Biochemist: Which surface of the target does this antibody Fv cover? The target is a DNA-binding CsgD family transcriptional regulator from Sphingomonas, possibly just one domain of it.

Target: MGMGDASPHPRDDNALTEREKTTLRLLLAGHDAKSIARELELSVHTVNERLRDARRKLGVASSREAARRLAAS

Starting Fv: VH: EVQLEESGGGLVTPGGSLRLSCAASGYTFRSYLMSWVRQTPEKRLEWVAFISKRTGEISYPDTVKGRFTISRDDAKNTLYLQMSSLQSEDTAMYYCTRTENYKMDYWGRGTTLTVSS VL: QAVVTQESALTTSPGETVTLTCRSSTGAVTDGNFANWVQEKPDHLFTGLIGATNKRVAGVPVRFSGSLIGGKAALTITGAQTEDEAIYFCALQYDDTWVFGGGTKLTVL

Modelled complex:
Amino acid sequence: MGMGDASPHPRDDNALTEREKTTLRLLLAGHDAKSIARELELSVHTVNERLRDARRKLGVASSREAARRLAAS
Amino acid sequence: EVQLEESGGGLVTPGGSLRLSCAASGYTFRSYLMSWVRQTPEKRLEWVAFISKRTGEISYPDTVKGRFTISRDDAKNTLYLQMSSLQSEDTAMYYCTRTENYKMDYWGRGTTLTVSS
Amino acid sequence: QAVVTQESALTTSPGETVTLTCRSSTGAVTDGNFANWVQEKPDHLFTGLIGATNKRVAGVPVRFSGSLIGGKAALTITGAQTEDEAIYFCALQYDDTWVFGGGTKLTVL
Repeated sequence: MGMGDASPHPRDDNALTEREKTTLRLLLAGHDAKSIARELELSVHTVNERLRDARRKLGVASSREAARRLAAS
Repeated sequence: EVQLEESGGGLVTPGGSLRLSCAASGYTFRSYLMSWVRQTPEKRLEWVAFISKRTGEISYPDTVKGRFTISRDDAKNTLYLQMSSLQSEDTAMYYCTRTENYKMDYWGRGTTLTVSS
Repeated sequence: QAVVTQESALTTSPGETVTLTCRSSTGAVTDGNFANWVQEKPDHLFTGLIGATNKRVAGVPVRFSGSLIGGKAALTITGAQTEDEAIYFCALQYDDTWVFGGGTKLTVL
């Protein structure tokens, strides 16, 4: 968060959210969707939704590739 | 025995800021998700924030997003809630609670925030 | 935002079985909502009873059980005791947020 309560710029629908970044970092650390869900105490559905959105935003077919793209940036 | 003790509540004028603390003991604090929950004067419970173990996930409802910040200091076994831009609707008793495997099992005794002119 | 609805008040007697319910405005409650039940006693004493639908918190008496019934989360007290007189709140998880119900005042006469 840069300024105030929300981002000071228009929403970037293609940017990864912090939630998506957290999910991808756990995937790269060796978790799968089920263990990410337990780690964050969320449903597997919520985790899978985040992974799908991350793949779409980065234009990749696999969640592990999405995670590698995040780590390289 | 798990113990949670909130502190830092008080009287604040609208627009003000206040930081709540929750001292935890009797368990390995860093290994558990922690939450803040408040009870309004109308006796409604409202979830305010959670922070996962290792600060991996933080979440807020829209009502406090951008005004409240949850944080934790695992070395001090302490959970925090930094509140700013306080409004009368934020008047409540604030509780910290521990979550284990999706269960909000232990609750503190609460600390009172009153936002009034 | 989802609304979570509970009975405002229920009355039972010692030894009776009573069931409290927790309804979601978004549809049927499932295990993915991780229903929690929390007891409030005077003065401001909150105790977790059940989470993840049916998992008892350690130390909670076995007379308290959680389930899903007819698309609602349910707390059943089998053989109610006078000390069970309290306010019972449910909470449901939606994505990464939690919503509490309004609470049920249980009277044990």

Structural biologist: It covers a short loop, E41, L42 and S43, and the neighboring helices. Numbering is sequential along each chain; antibody residues carry VH or VL, and unlabelled ones are the target's. All structures and binding effects here come from a computer model's assessment of the interface, with nothing measured.

Biochemist: What does VL G32N do? That CDR-L1 glycine only grazes S43.

Structural biologist: The mutant is a better predicted binder and becomes the incumbent, the design that further mutations build on. Asparagine rests against S43, probably filling space that glycine leaves empty.

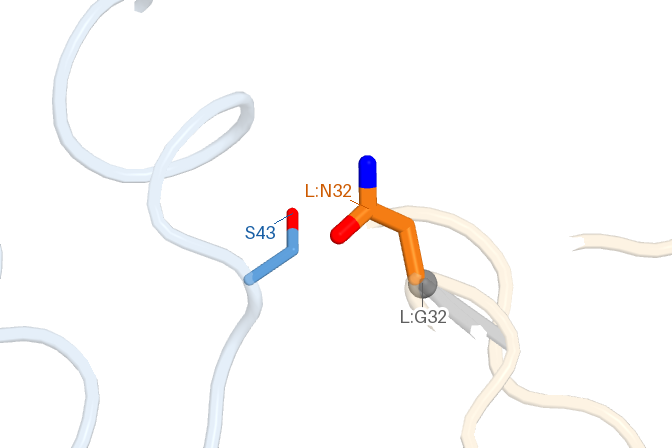
VL G32N beside S43, with the old side chain gray, the new one orange and target residues blue. These views use one predicted model apiece and draw its polar contacts as dashes; only those that persist from model to model count as bonds in the text.

Biochemist: And VH E57F/N101Y with VL D95G? VH E57 contacts L40 and salt-bridges R50, VH N101 skims E41, and VL D95 hydrogen-bonds to T46 near the like-charged E49.

Structural biologist: That is far inferior by the score. The phenylalanine meets R19, T22 and L40, while the tyrosine contacts R38 and bonds to E41 through its backbone. Losing the R50 bridge and T46 bond may outweigh this, but the effects cannot be separated.

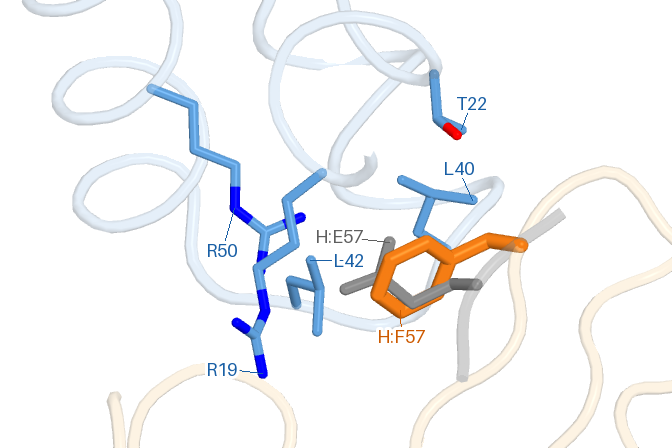
VH E57F among R19, T22, L40, L42 and R50.

Biochemist: What about VH E100R, a CDR-H3 charge reversal at the fringe of E41?

Structural biologist: Predicted binding is about the same, so the incumbent stays. The VH N101 backbone gains a bond to E41, but arginine itself hardly reaches the target, which may explain the indifference to charge.

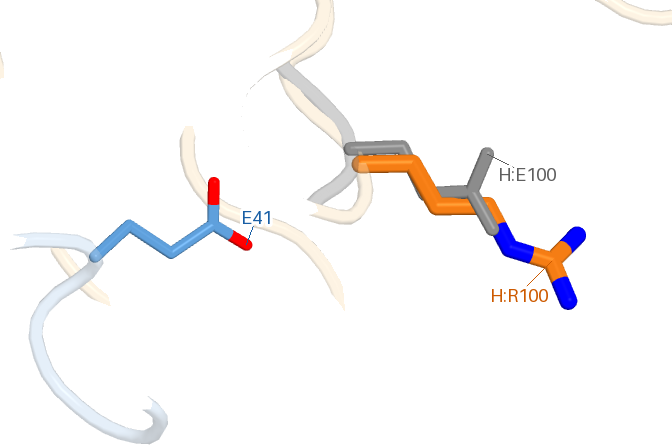
VH E100R near E41.

Biochemist: Take VH Y102F with VL F34W/D95L. VH Y102 hydrogen-bonds to the A37 and L42 backbones and lies against E41 and L42; VL F34 covers L42 and S43, and VL D95 bonds to T46.

Structural biologist: It is a far poorer predicted binder. The model cannot place this mutant reliably, so contacts offer no explanation.

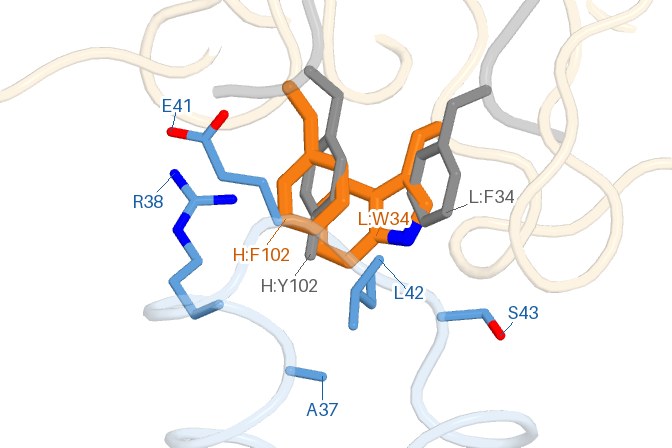
VH Y102F and VL F34W with A37, R38, E41, L42 and S43.

Biochemist: How does VH S52T fare? This CDR-H2 serine just brushes L40.

Structural biologist: It is predicted to bind more tightly and is carried forward. Threonine settles against L40, whose hydrophobic side chain plausibly suits the extra methyl. Nearby, VH T55 reaches T22, and VH K53 trades its packing against E39 for a bond to that backbone and a salt bridge with E41.

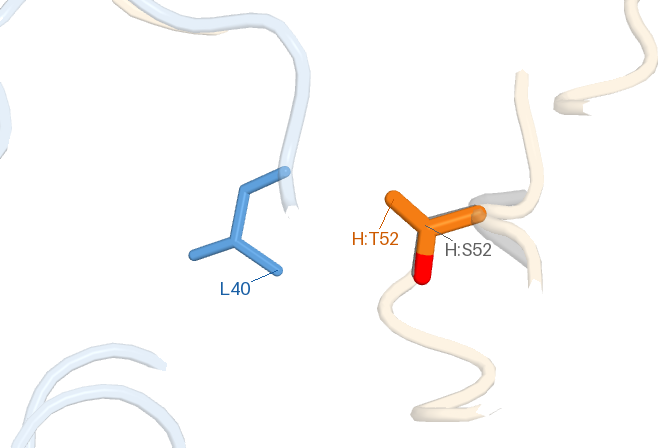
VH S52T beside L40.

Biochemist: And VH T99F/E100Q/Y102W? The first two positions scarcely meet E41, while the tyrosine holds the A37 and L42 backbones.

Structural biologist: This mutant is inferior by the score. Tryptophan contacts R38, E41 and L42 and bonds to the E41 backbone, but the A37 and L42 bonds disappear, as do the new VH K53 bonds. Those losses may contribute, though no single mutation can be blamed.

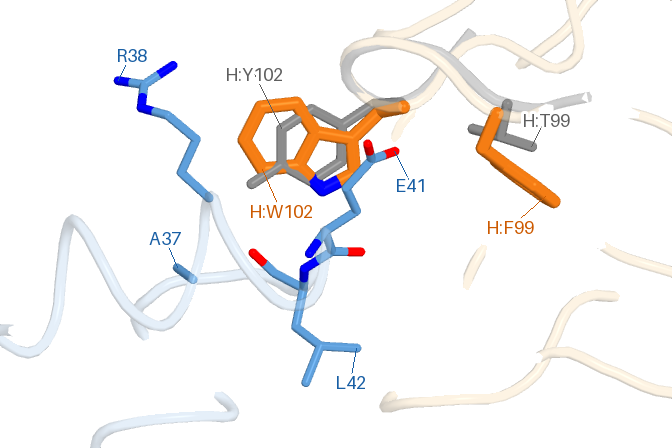
VH T99F/Y102W with A37, R38, E41 and L42.

Biochemist: What about VH N101Y alone? In the incumbent, this asparagine's backbone bonds to E41.

Structural biologist: It is predicted to bind much more weakly. Tyrosine leans on R38 and the bond is lost here, suggesting that the loop accommodates a bulky ring badly.

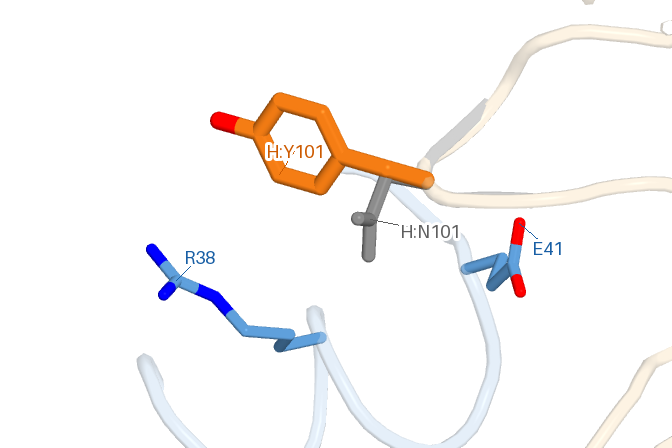
VH N101Y with R38 and E41.

Biochemist: Consider VH K53R/I58K/T99S. VH K53 bonds to the E39 backbone and bridges E41, while VH I58 and VH T99 only skim R19 and E41, respectively.

Structural biologist: The trio is superior by the score and becomes the incumbent. Arginine lies along E39 and salt-bridges it, the new lysine's backbone bonds to R19, and serine hydrogen-bonds to E41. VH E57 also gains contact with R19. This polar network probably helps, but the credit belongs to the set.

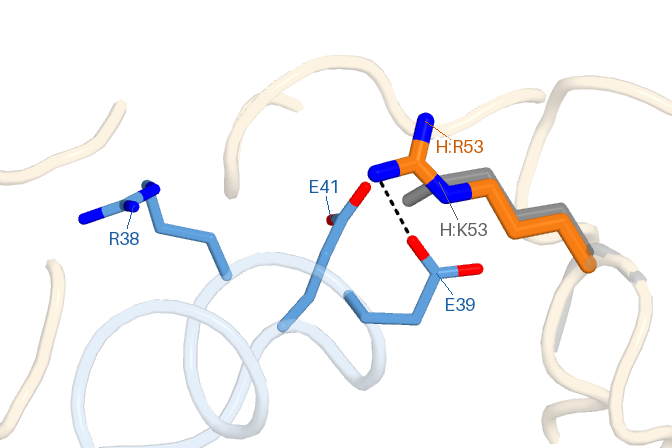
VH K53R with R38, E39 and E41.

Biochemist: What does VH Y102F do alone, given tyrosine's bonds to the A37 and L42 backbones?

Structural biologist: It makes a far poorer predicted binder. Phenylalanine keeps the contacts with E41 and L42 and its own backbone bond to E41. The missing hydroxyl bonds are therefore the likely cause.

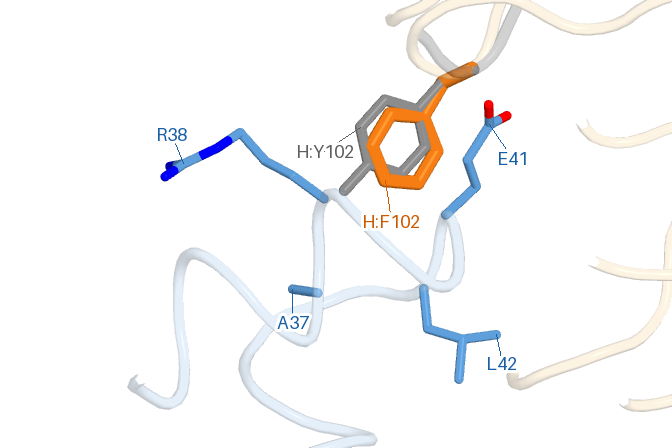
VH Y102F with A37, R38, E41 and L42.

Biochemist: And VH L33R, where a CDR-H1 leucine rests against E41?

Structural biologist: The score is essentially unchanged, and leucine stays. Arginine salt-bridges E41 and bonds to the L40 and E41 backbones. Perhaps the cost of stripping water from the charges cancels the gain.

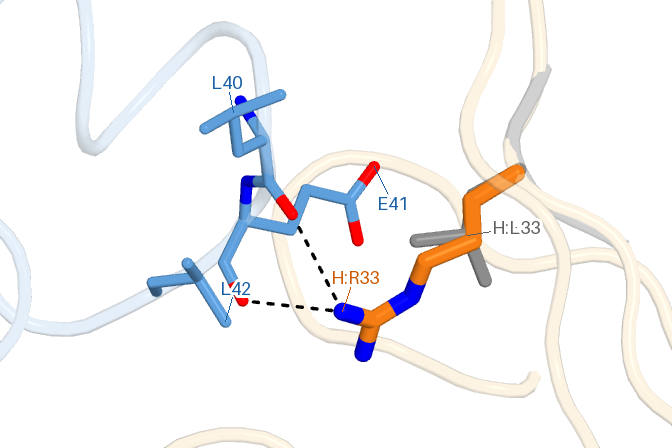
VH L33R with L40, E41 and L42, the old binder overlaid on the new pose.

Biochemist: What about VH S59G? That serine has only glancing contact with R19.

Structural biologist: The mutant is predicted to bind more weakly. Glycine is equally peripheral, so contacts do not explain it; CDR-H2 may depend on serine for its shape.

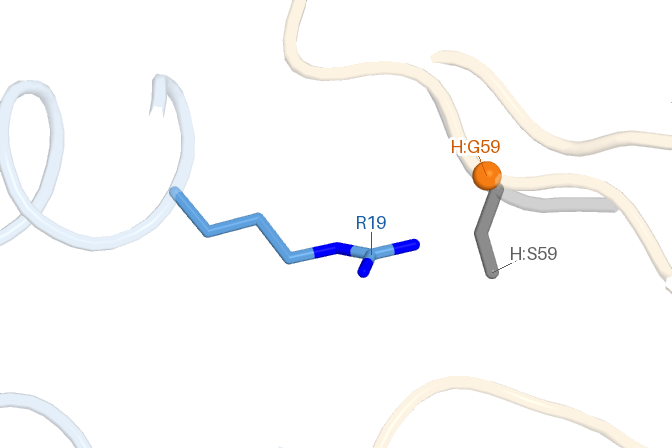
VH S59G near R19.

Biochemist: How about VL F34L, replacing the ring over L42 and S43?

Structural biologist: It is about level by the score and is not adopted. Leucine covers both residues, so aromaticity seems dispensable. Elsewhere, VL D95 loses its T46 bond, while VH Y102 bonds to the R38 backbone and VL N32 reaches H45.

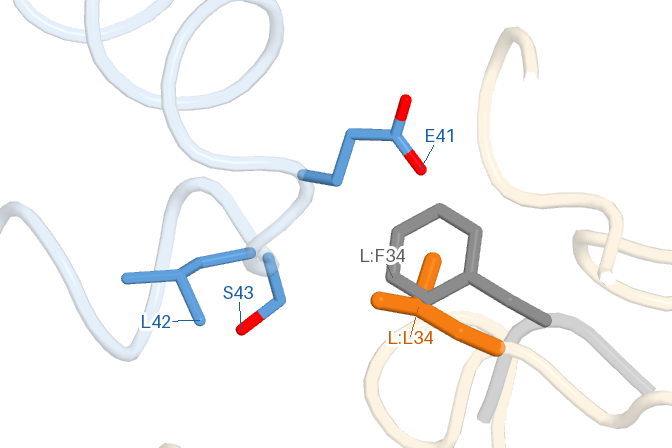
VL F34L with E41, L42 and S43.

Biochemist: And VL N32G, returning the asparagine against S43 to glycine?

Structural biologist: Predicted binding is much weaker. Contact with S43 nearly vanishes, VL F34 leaves L42, and several CDR-H2 contacts rearrange. Asparagine may help seat the whole Fv.

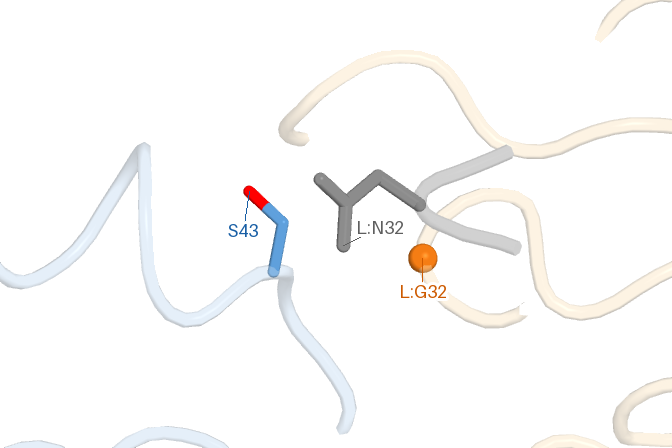
VL N32G beside S43.

Biochemist: What happens with VH N101K, where the backbone bonds to E41?

Structural biologist: The prediction hardly moves, so the incumbent stands. The bond survives, and a flexible lysine presumably fits more easily than tyrosine's rigid ring.

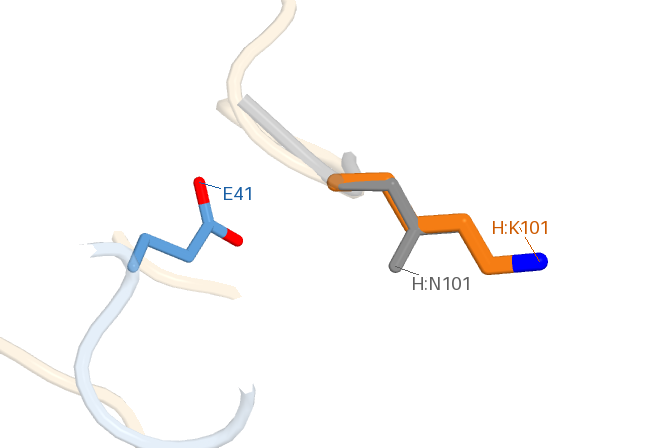
VH N101K beside E41.

Biochemist: And VH E57T? The glutamate lies against R19 and salt-bridges R50.

Structural biologist: That is a poorer predicted binder. Threonine hydrogen-bonds to T22, and VH R53 to the R38 backbone, but these apparently cannot replace the R50 bridge, which phenylalanine also gives up.

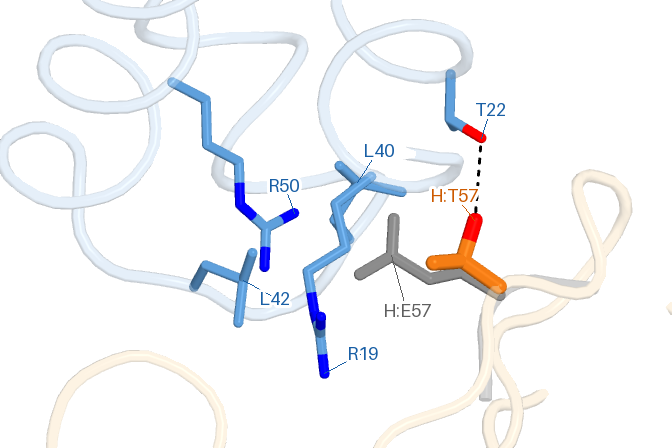
VH E57T among R19, T22, L40, L42 and R50.

Biochemist: What of VL Q93L? This CDR-L3 glutamine bonds to the E41 backbone and touches L42.

Structural biologist: By the score it is far inferior. Leucine still touches L42 but cannot make the hydrogen bond, and among other shifts VH R54 loses its E39 bridge. The amide probably helps hold the target loop in register.

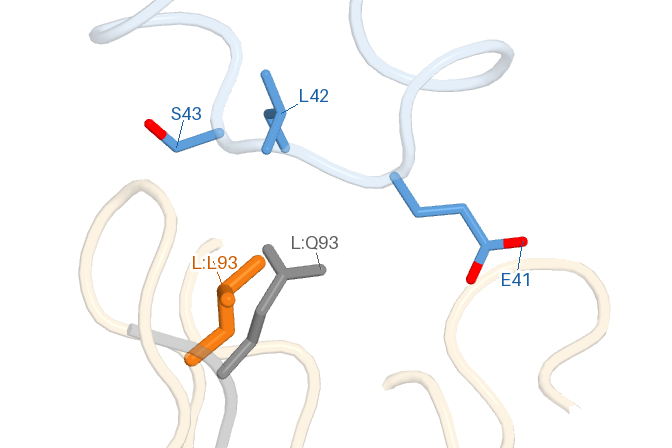
VL Q93L with E41, L42 and S43.

Biochemist: And VH S59P, at the serine on the edge of R19?

Structural biologist: It is predicted to bind more weakly. Proline hardly meets R19 either, while VH L33 gains L40 and VL D95 loses its T46 bond. Glycine and proline both have unusual backbone preferences, so an effect on loop shape is plausible.

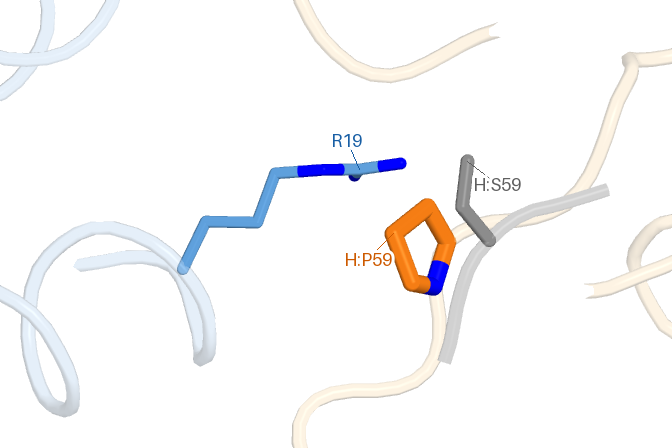
VH S59P near R19.

Biochemist: Which design comes out best overall?

Structural biologist: The one carrying VH S52T/K53R/I58K/T99S and VL G32N. It is a far better predicted binder than the start, with a confidently modelled interface.

Final Fv: VH: EVQLEESGGGLVTPGGSLRLSCAASGYTFRSYLMSWVRQTPEKRLEWVAFITRRTGEKSYPDTVKGRFTISRDDAKNTLYLQMSSLQSEDTAMYYCTRSENYKMDYWGRGTTLTVSS VL: QAVVTQESALTTSPGETVTLTCRSSTGAVTDNNFANWVQEKPDHLFTGLIGATNKRVAGVPVRFSGSLIGGKAALTITGAQTEDEAIYFCALQYDDTWVFGGGTKLTVL

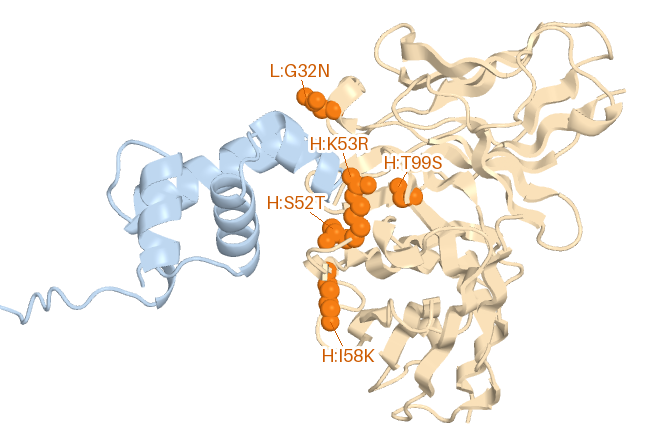
The final complex, with the target pale blue, the binder pale orange and side chains that differ from the start as orange spheres.

Biochemist: So what does this target want from a binder?

Structural biologist: The predictions favor hydrogen bonds to the backbone in and around its E41 loop, from tyrosine at VH 102 and glutamine at VL 93. They also favor modest side chains that close gaps: asparagine at VL 32 against S43 and threonine at VH 52 against L40. At VL 34, either phenylalanine or leucine serves.

Around that core, the favored design matches charges, with VH R53 and VH R54 facing E39, VH E57 facing R50, and VL D96 facing R19 and R50. Of these, only VH E57 is probed alone, and VH R53, K58 and S99 are supported only as a group.

The predictions argue against swapping the polar anchors for purely hydrophobic groups, putting tyrosine at VH 101, or putting glycine or proline at VH 59. Extra contacts alone, as with arginine at VH 33, need not improve predicted binding.